# Designing a minibinder for a Bradyrhizobium HTH cro/C1-type domain-containing protein

Target sequence: MSELRAATRQPTARTGIIEFDGARGIVSIPCTISDVSGTGARLKLDWSLSFPKEAALIFADGLRKPCRVAWQKRRLLGVAFADGVASLDEQALMMTEAEQALHRQHIGAQVRGAREARGYTELQIANFIGVSPDYVSRAENGEVSIPLHQLTHIADLLLVDLDSLVAGPPSIGLPTASEVELAAE

Starting binder sequence: STDRLYLSLKAMVDLLASKDEEIRRSPARNVRESIDAIQRKVEEYRQKDPALYEEMKKLVAEMLAN

A model of the two together, with the target as the first chain:
Amino acid sequence: MSELRAATRQPTARTGIIEFDGARGIVSIPCTISDVSGTGARLKLDWSLSFPKEAALIFADGLRKPCRVAWQKRRLLGVAFADGVASLDEQALMMTEAEQALHRQHIGAQVRGAREARGYTELQIANFIGVSPDYVSRAENGEVSIPLHQLTHIADLLLVDLDSLVAGPPSIGLPTASEVELAAE
Amino acid sequence: STDRLYLSLKAMVDLLASKDEEIRRSPARNVRESIDAIQRKVEEYRQKDPALYEEMKKLVAEMLAN
Repeated sequence: MSELRAATRQPTARTGIIEFDGARGIVSIPCTISDVSGTGARLKLDWSLSFPKEAALIFADGLRKPCRVAWQKRRLLGVAFADGVASLDEQALMMTEAEQALHRQHIGAQVRGAREARGYTELQIANFIGVSPDYVSRAENGEVSIPLHQLTHIADLLLVDLDSLVAGPPSIGLPTASEVELAAE
Repeated sequence: STDRLYLSLKAMVDLLASKDEEIRRSPARNVRESIDAIQRKVEEYRQKDPALYEEMKKLVAEMLAN
């Protein structure tokens, strides 16, 4: 199950609108949202268009996320949300089931990494947050969603920022610093 | 209208009105390189949505006038 999802990480694309203030009022450009995370999104335009660095991404359900264009290569666009990491409620509205599964797997891997870095066992985490060790193992494998209050406890215990556990993988919609510098040239 | 093609055409017209040369460059290129394909896509609307077809024809005319 988890191996199949990791090997076939191809979220279902969905329609969105990217907007900004233009010379004649709001300019709205339709796009395809191919990846989304708590920190940003990867978009595909129907045409290679240039526009201001600051914009807003509108999801099909009406959610509006202010964002900055992090990079553009022809019709592909990577945007970073300007208002911080999206809440779990916002992420549920932004993501398909496949994207949510990928994000669960990412969060689980971050939790496992942070736990191992501190030298804690799954049993020790389980005792700390009041769950079974099997639940911790399934959470770290991305098989269950971790409620925000548990994730906050885990972050406090492991001495990491909550944002570091929930941020999307770097490949989901943001280039490296080098790629951003090259796109800006 | 929320039609994807209509919004794209309107966005191109709006971007062509920008005072920023970098913003104008890409929609101007799209007109030069893709106008025949754009017009063929617009013609597909003639029978299925005549009112939207007329709006799109106006946008195409505005694109070509720039």

All structures and binding effects described here are computed estimates, and only experiments could confirm them.

## Around the target's Pro30, Asp46 and Ser50

What does R4A do to the starting design? Arg4, in the binder's first helix, lies against the target's Pro30 and Cys31, hydrogen-bonds to Thr32 and the Cys31 backbone, and forms a salt bridge with Asp46.

The result is a large predicted loss, and the starting design remains the current lead. The mutant cannot be placed reliably on the target. Alanine has neither arginine's reach nor its charge, so the mutation probably removes a polar anchor that helps position the helix.

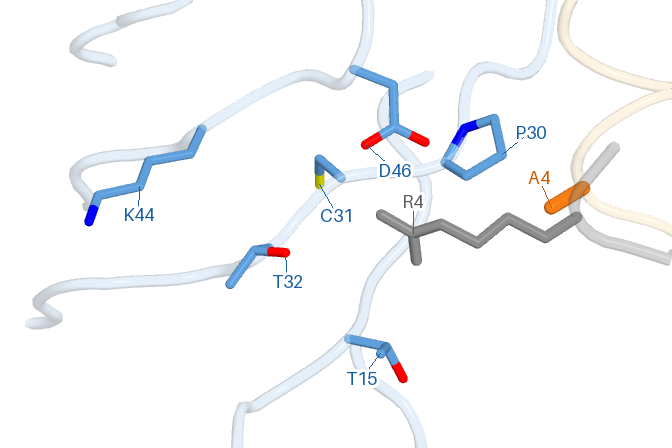
R4A is shown near the target's Pro30, Cys31, Thr32 and Asp46, with the old side chain in gray, the new one in orange and target residues in blue. Only one of the repeated predictions is pictured each time, with dashes for its possible hydrogen bonds; the description keeps to bonds found in a majority of the models.

How does L7F fare, given that the binder's Leu7 rests on the target's Pro30?

This design is expected to be a much weaker binder and is set aside. No dependable binding mode emerges, so there are no new contacts to inspect. Both side chains are hydrophobic, which suggests a problem of shape: a rigid phenyl ring may not fit where leucine does.

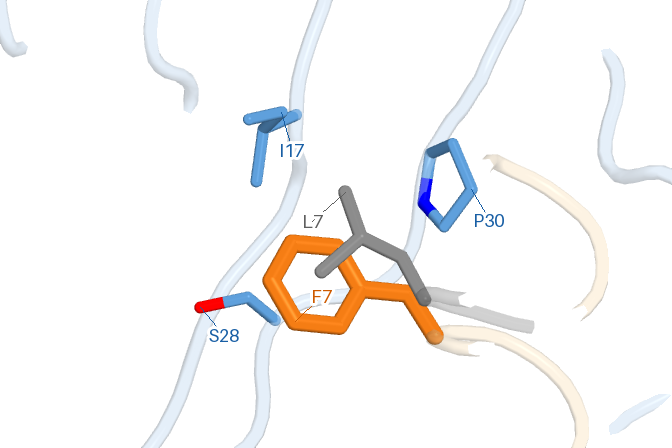
L7F is shown with the target's Ile17, Ser28 and Pro30.

What happens with S26T? In the binder's second helix, Ser26 touches the target's Leu49 and hydrogen-bonds to the backbone of Ser50.

The design is far inferior by the score, with an uncertain position on the target, and the lead is unchanged. Threonine keeps the hydroxyl but adds a methyl group close to the backbone. That branch may crowd the target's loop or strain the binder's helix.

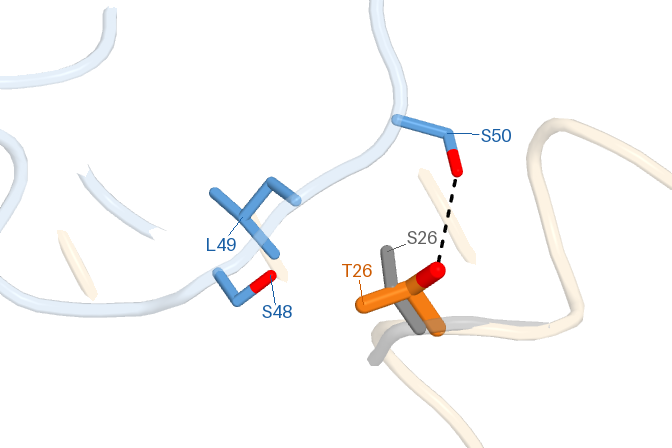
S26T is shown beside the target's Ser48, Leu49 and Ser50.

## The face meeting the target's Trp47

What is the effect of M12W, where Met12 of the first helix lies against the target's Trp47?

A large loss is predicted, and the mutation is dropped. The model finds no convincing arrangement for the complex. Methionine is slender and can bend around a neighboring ring, whereas tryptophan is broad and stiff and may be too bulky for this space.

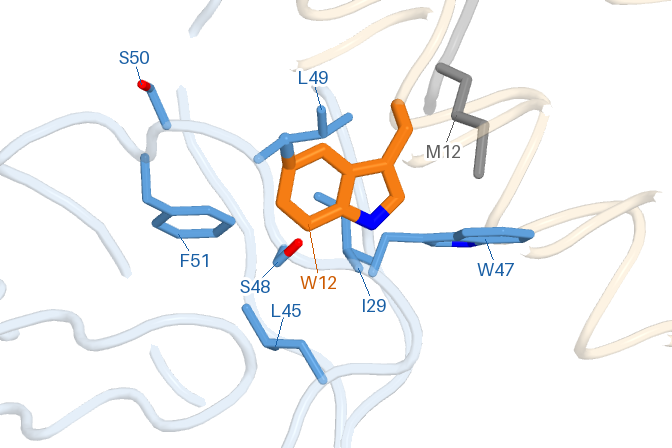
M12W is shown among the target's Ile29, Trp47, Leu49 and Phe51.

How does S8N change things? The binder's Ser8, also in the first helix, only grazes the target's Pro30, Asp46 and Trp47.

This design is expected to be a stronger binder and becomes the current lead. Asn8 sits against Pro30 and Trp47 and hydrogen-bonds to Asp46. The longer side chain probably fills space that serine leaves open, while offering an amide to the target's carboxylate. Elsewhere, the binder's Ser26 loses its hydrogen bond to the target's Ser50 backbone, so that bond appears dispensable and is unlikely to explain the S26T result alone.

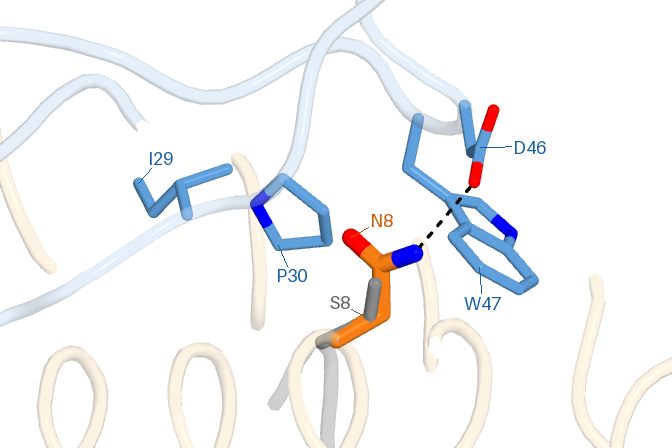
S8N is shown with the target's Pro30, Asp46 and Trp47.

## The target's loops and the binder's first two helices

What comes of adding A17L to the lead? Ala17 in the binder's first helix contacts the target's Arg24.

The outcome is a predicted gain, making S8N+A17L the current lead. Leu17 still touches Arg24, and the differences appear elsewhere. The binder's Asp14 now meets the target's Gly22 and hydrogen-bonds to the Ala23 backbone. Binder Arg4 gains packing with target Asp46, while binder Leu15 loses touch with target Val27. A side chain larger than alanine may help the helix settle against this loop, so the benefit could be indirect.

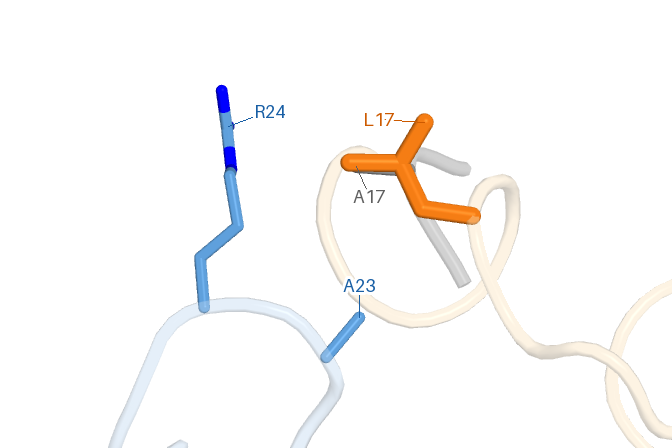
A17L is shown next to the target's Ala23 and Arg24.

How does R4P compare with this lead, in which the binder's Arg4 lies against the target's Pro30 and Asp46, with a hydrogen bond to Thr32 and a salt bridge to Asp46?

It is expected to be a far weaker binder and is not kept. The predicted placement becomes unreliable. Like alanine, proline cannot supply arginine's charge or side-chain hydrogen bonds, so the missing anchor is the simplest explanation for both results. Proline may also disturb the helix.

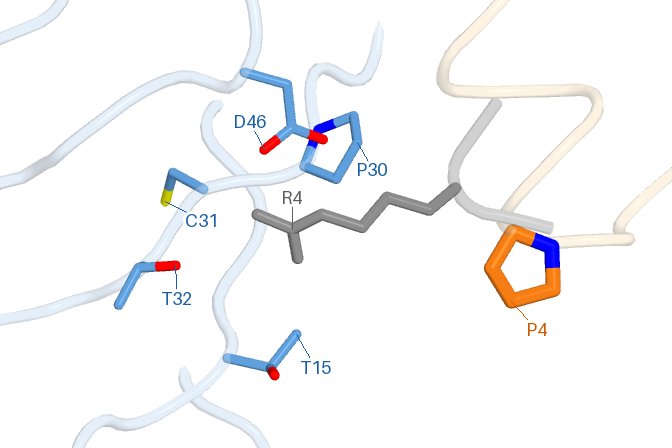
R4P is overlaid on the earlier design's pose, near the target's Pro30, Thr32 and Asp46.

What does P27N do? Pro27, in the binder's second helix, rests on the target's Leu49.

The design is superior by the score, and S8N+A17L+P27N becomes the current lead. Asn27 lies against the target's Ser50 and hydrogen-bonds to its backbone. New contacts also join binder Met12 to target Leu49, binder Asn30 to target Ser48, and binder Ala37 to target Trp47. In exchange, the binder's Arg4 gives up its Thr32 hydrogen bond and its packing on Asp46, though the salt bridge survives, and the binder's Asn8 leaves Pro30.

An amide suits the exposed backbone of a loop because it can both donate and accept hydrogen bonds, which proline's ring cannot do. Removing the proline may also let the second helix sit closer to the target.

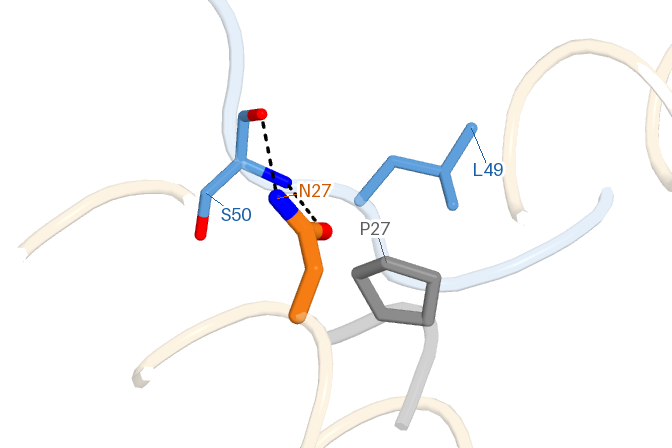
P27N is shown with the target's Leu49 and Ser50.

What follows from L17Y, which replaces the binder leucine touching the target's Arg24?

Predicted binding is about the same, so the lead keeps leucine. Tyr17 also lies against Arg24. Aromatic rings can pair favorably with arginine, but here the ring seems to offer nothing beyond what leucine provides.

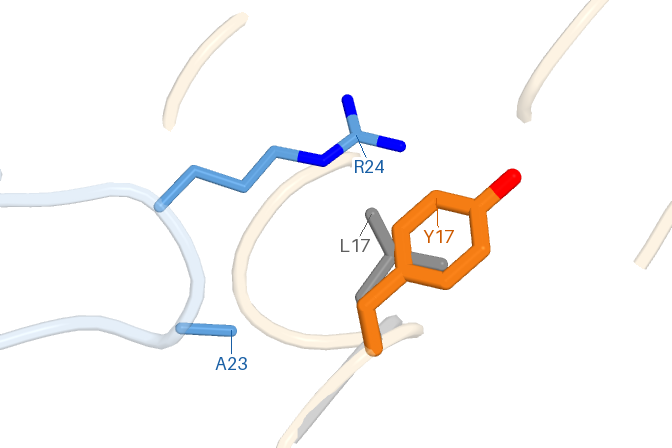
L17Y is shown beside the target's Ala23 and Arg24.

How does K41W fare? Lys41, in the binder's second helix, leans on the target's Trp47.

The design is level with the lead by the score and is not carried forward. Trp41 keeps the contact with Trp47, and the binder's Leu15 picks up one with the target's Phe51. Lysine's hydrocarbon stem may already cover this part of the target's ring well enough that an aromatic partner adds little.

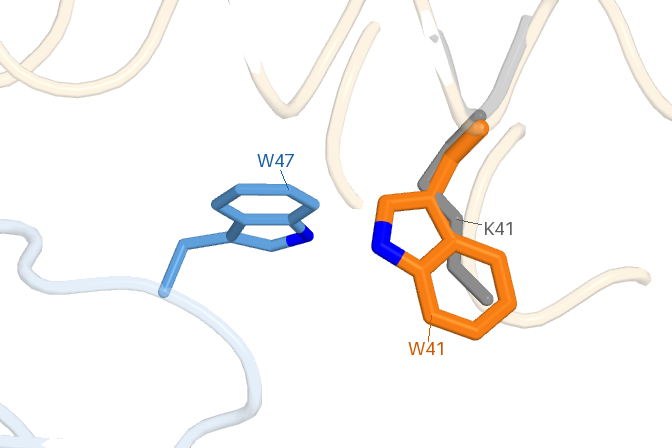
K41W is shown with the target's Trp47.

What is the effect of L17V, which shortens the binder side chain resting on the target's Arg24?

There is essentially no predicted change, and the lead stands. Val17 no longer lies against Arg24 and only brushes the target's Ala23, while the binder's Leu15 gains contact with the target's Phe51. Direct packing on Arg24 therefore seems unnecessary, which fits an indirect benefit from replacing alanine.

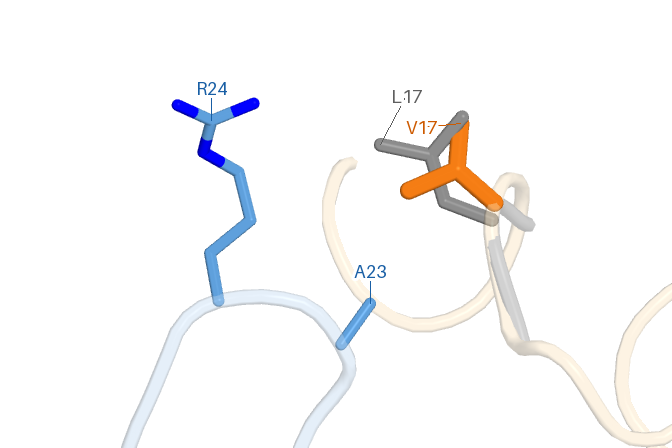
L17V is shown near the target's Ala23 and Arg24.

And what of L17I, which puts an isomer in place of that same binder leucine beside the target's Arg24?

This design is expected to bind about as well as the lead, so Leu17 stays. Ile17 touches both Ala23 and Arg24 of the target. With leucine, tyrosine, valine and isoleucine all comparable, the position appears to reward some bulk beyond alanine without demanding a particular shape. The contacts alone do not show why.

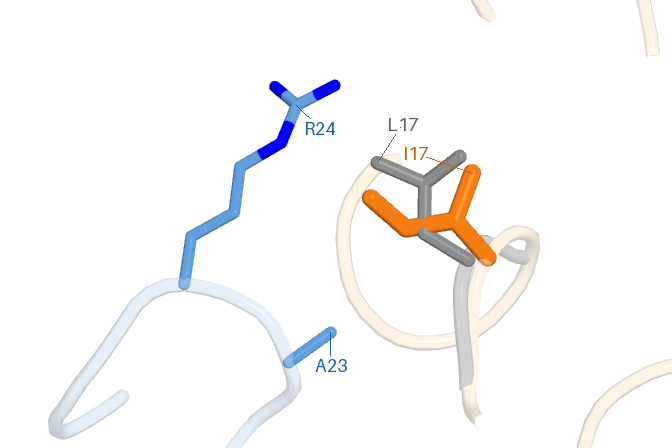
L17I is shown against the target's Ala23 and Arg24.

What happens with D14Q? Asp14, in the binder's first helix, lies against the target's Gly22, Ala23 and Val27 and hydrogen-bonds to the backbone of Ala23 and Arg24.

Neither a gain nor a loss is predicted, and aspartate is retained. Gln14 preserves the backbone hydrogen bonds and touches Gly22, Arg24 and Val27. The binder's Asn30 switches its hydrogen bond from the target's Ser48 backbone to Ser50, and contacts are lost between binder Ala11 and target Ile29 and between binder Leu17 and target Arg24. Since a neutral amide serves equally well, hydrogen bonding to the loop probably matters more than negative charge.

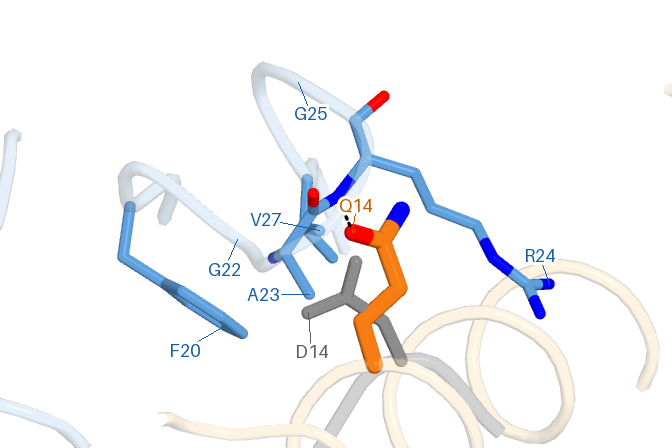
D14Q is shown with the target's Gly22, Ala23, Arg24 and Val27.

## The second helix along the target's Trp47 to Pro52

How does I38L compare, given that the binder's Ile38 sits against the target's Trp47?

The two designs are roughly equal by the score, and the lead is unchanged. Leu38 makes the same contact. The broad tryptophan ring apparently accepts either branching pattern in a hydrophobic side chain of this size.

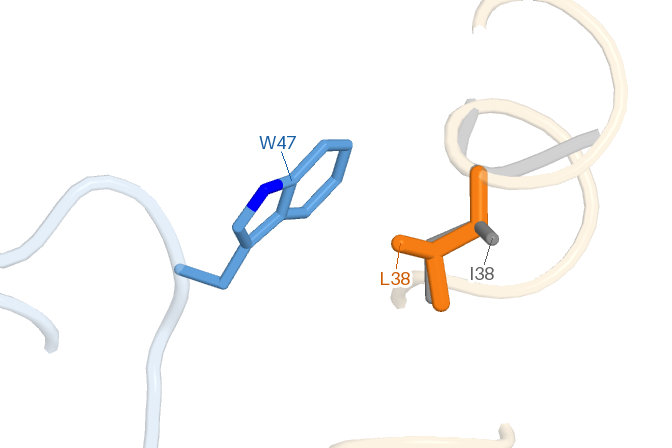
I38L is shown beside the target's Trp47.

What does I23L do, where the binder's Ile23 touches the target's Pro52?

Predicted binding is about unchanged, so the mutation is not adopted. Leu23 spreads across the target's Ser50, Phe51 and Pro52, and the binder's Asn30 trades its hydrogen bond to the target's Ser48 backbone for one to Ser50. The wider contact may be too peripheral to matter, or may be offset by small shifts nearby.

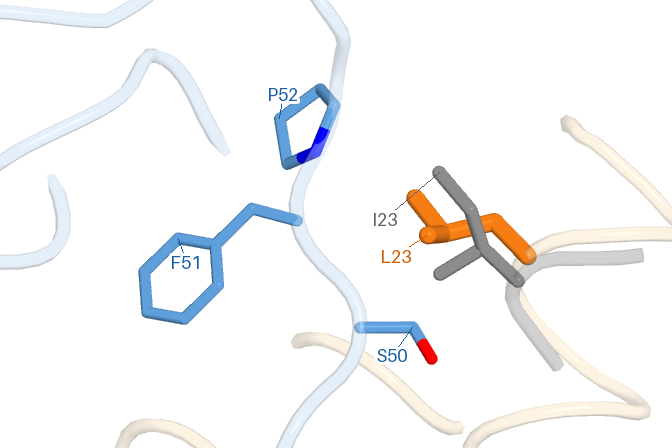
I23L is shown with the target's Ser50, Phe51 and Pro52.

## The complex as a whole

The best design is S8N+A17L+P27N. It is expected to be a much stronger binder than the starting design, and its interface is modelled with confidence.

Final binder sequence: STDRLYLNLKAMVDLLLSKDEEIRRSNARNVRESIDAIQRKVEEYRQKDPALYEEMKKLVAEMLAN

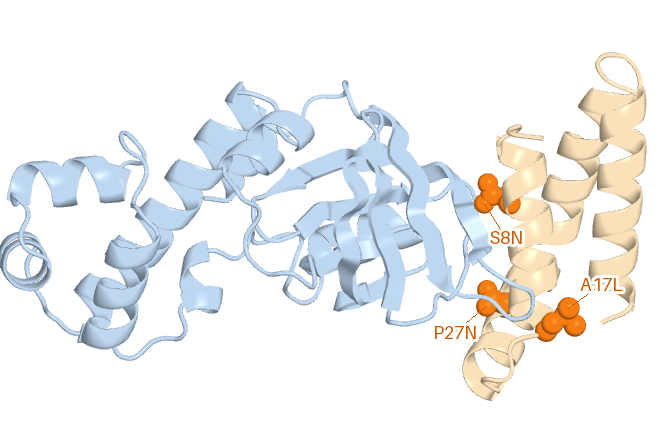
The whole final complex is shown with the target in pale blue, the binder in pale orange and the side chains that differ from the start as orange spheres.

## What this target wants from a binder

The predictions favor a binder that surrounds the target's Trp47, here using Leu5, Asn8 and Met12 from the first helix and Ser34, Ala37, Ile38 and Lys41 from the second. Leucine also serves at binder position 38, as does tryptophan at 41. The first helix extends the hydrophobic surface, with Leu7 on the target's Pro30, Ala11 on Ile29, and Leu15 on Phe20 and Leu49.

Polar side chains appear to hold the edges. The predictions favor arginine at binder position 4, paired with the target's Asp46, and asparagine over serine at 8. Binder Ser26, Asn27 and Asn30 hydrogen-bond to the target's loop at Ser48 and Ser50, with asparagine preferred to proline at 27. Aspartate or glutamine at binder position 14 engages the target's Ala23 and Arg24 backbone. Position 17 does better with a larger, mostly nonpolar side chain than with alanine, and position 23 accepts isoleucine or leucine.

The changes to avoid, according to the predictions, are replacing the binder's Arg4 with alanine or proline and adding bulk where the fit seems tight: phenylalanine at 7, tryptophan at 12, or even threonine at 26.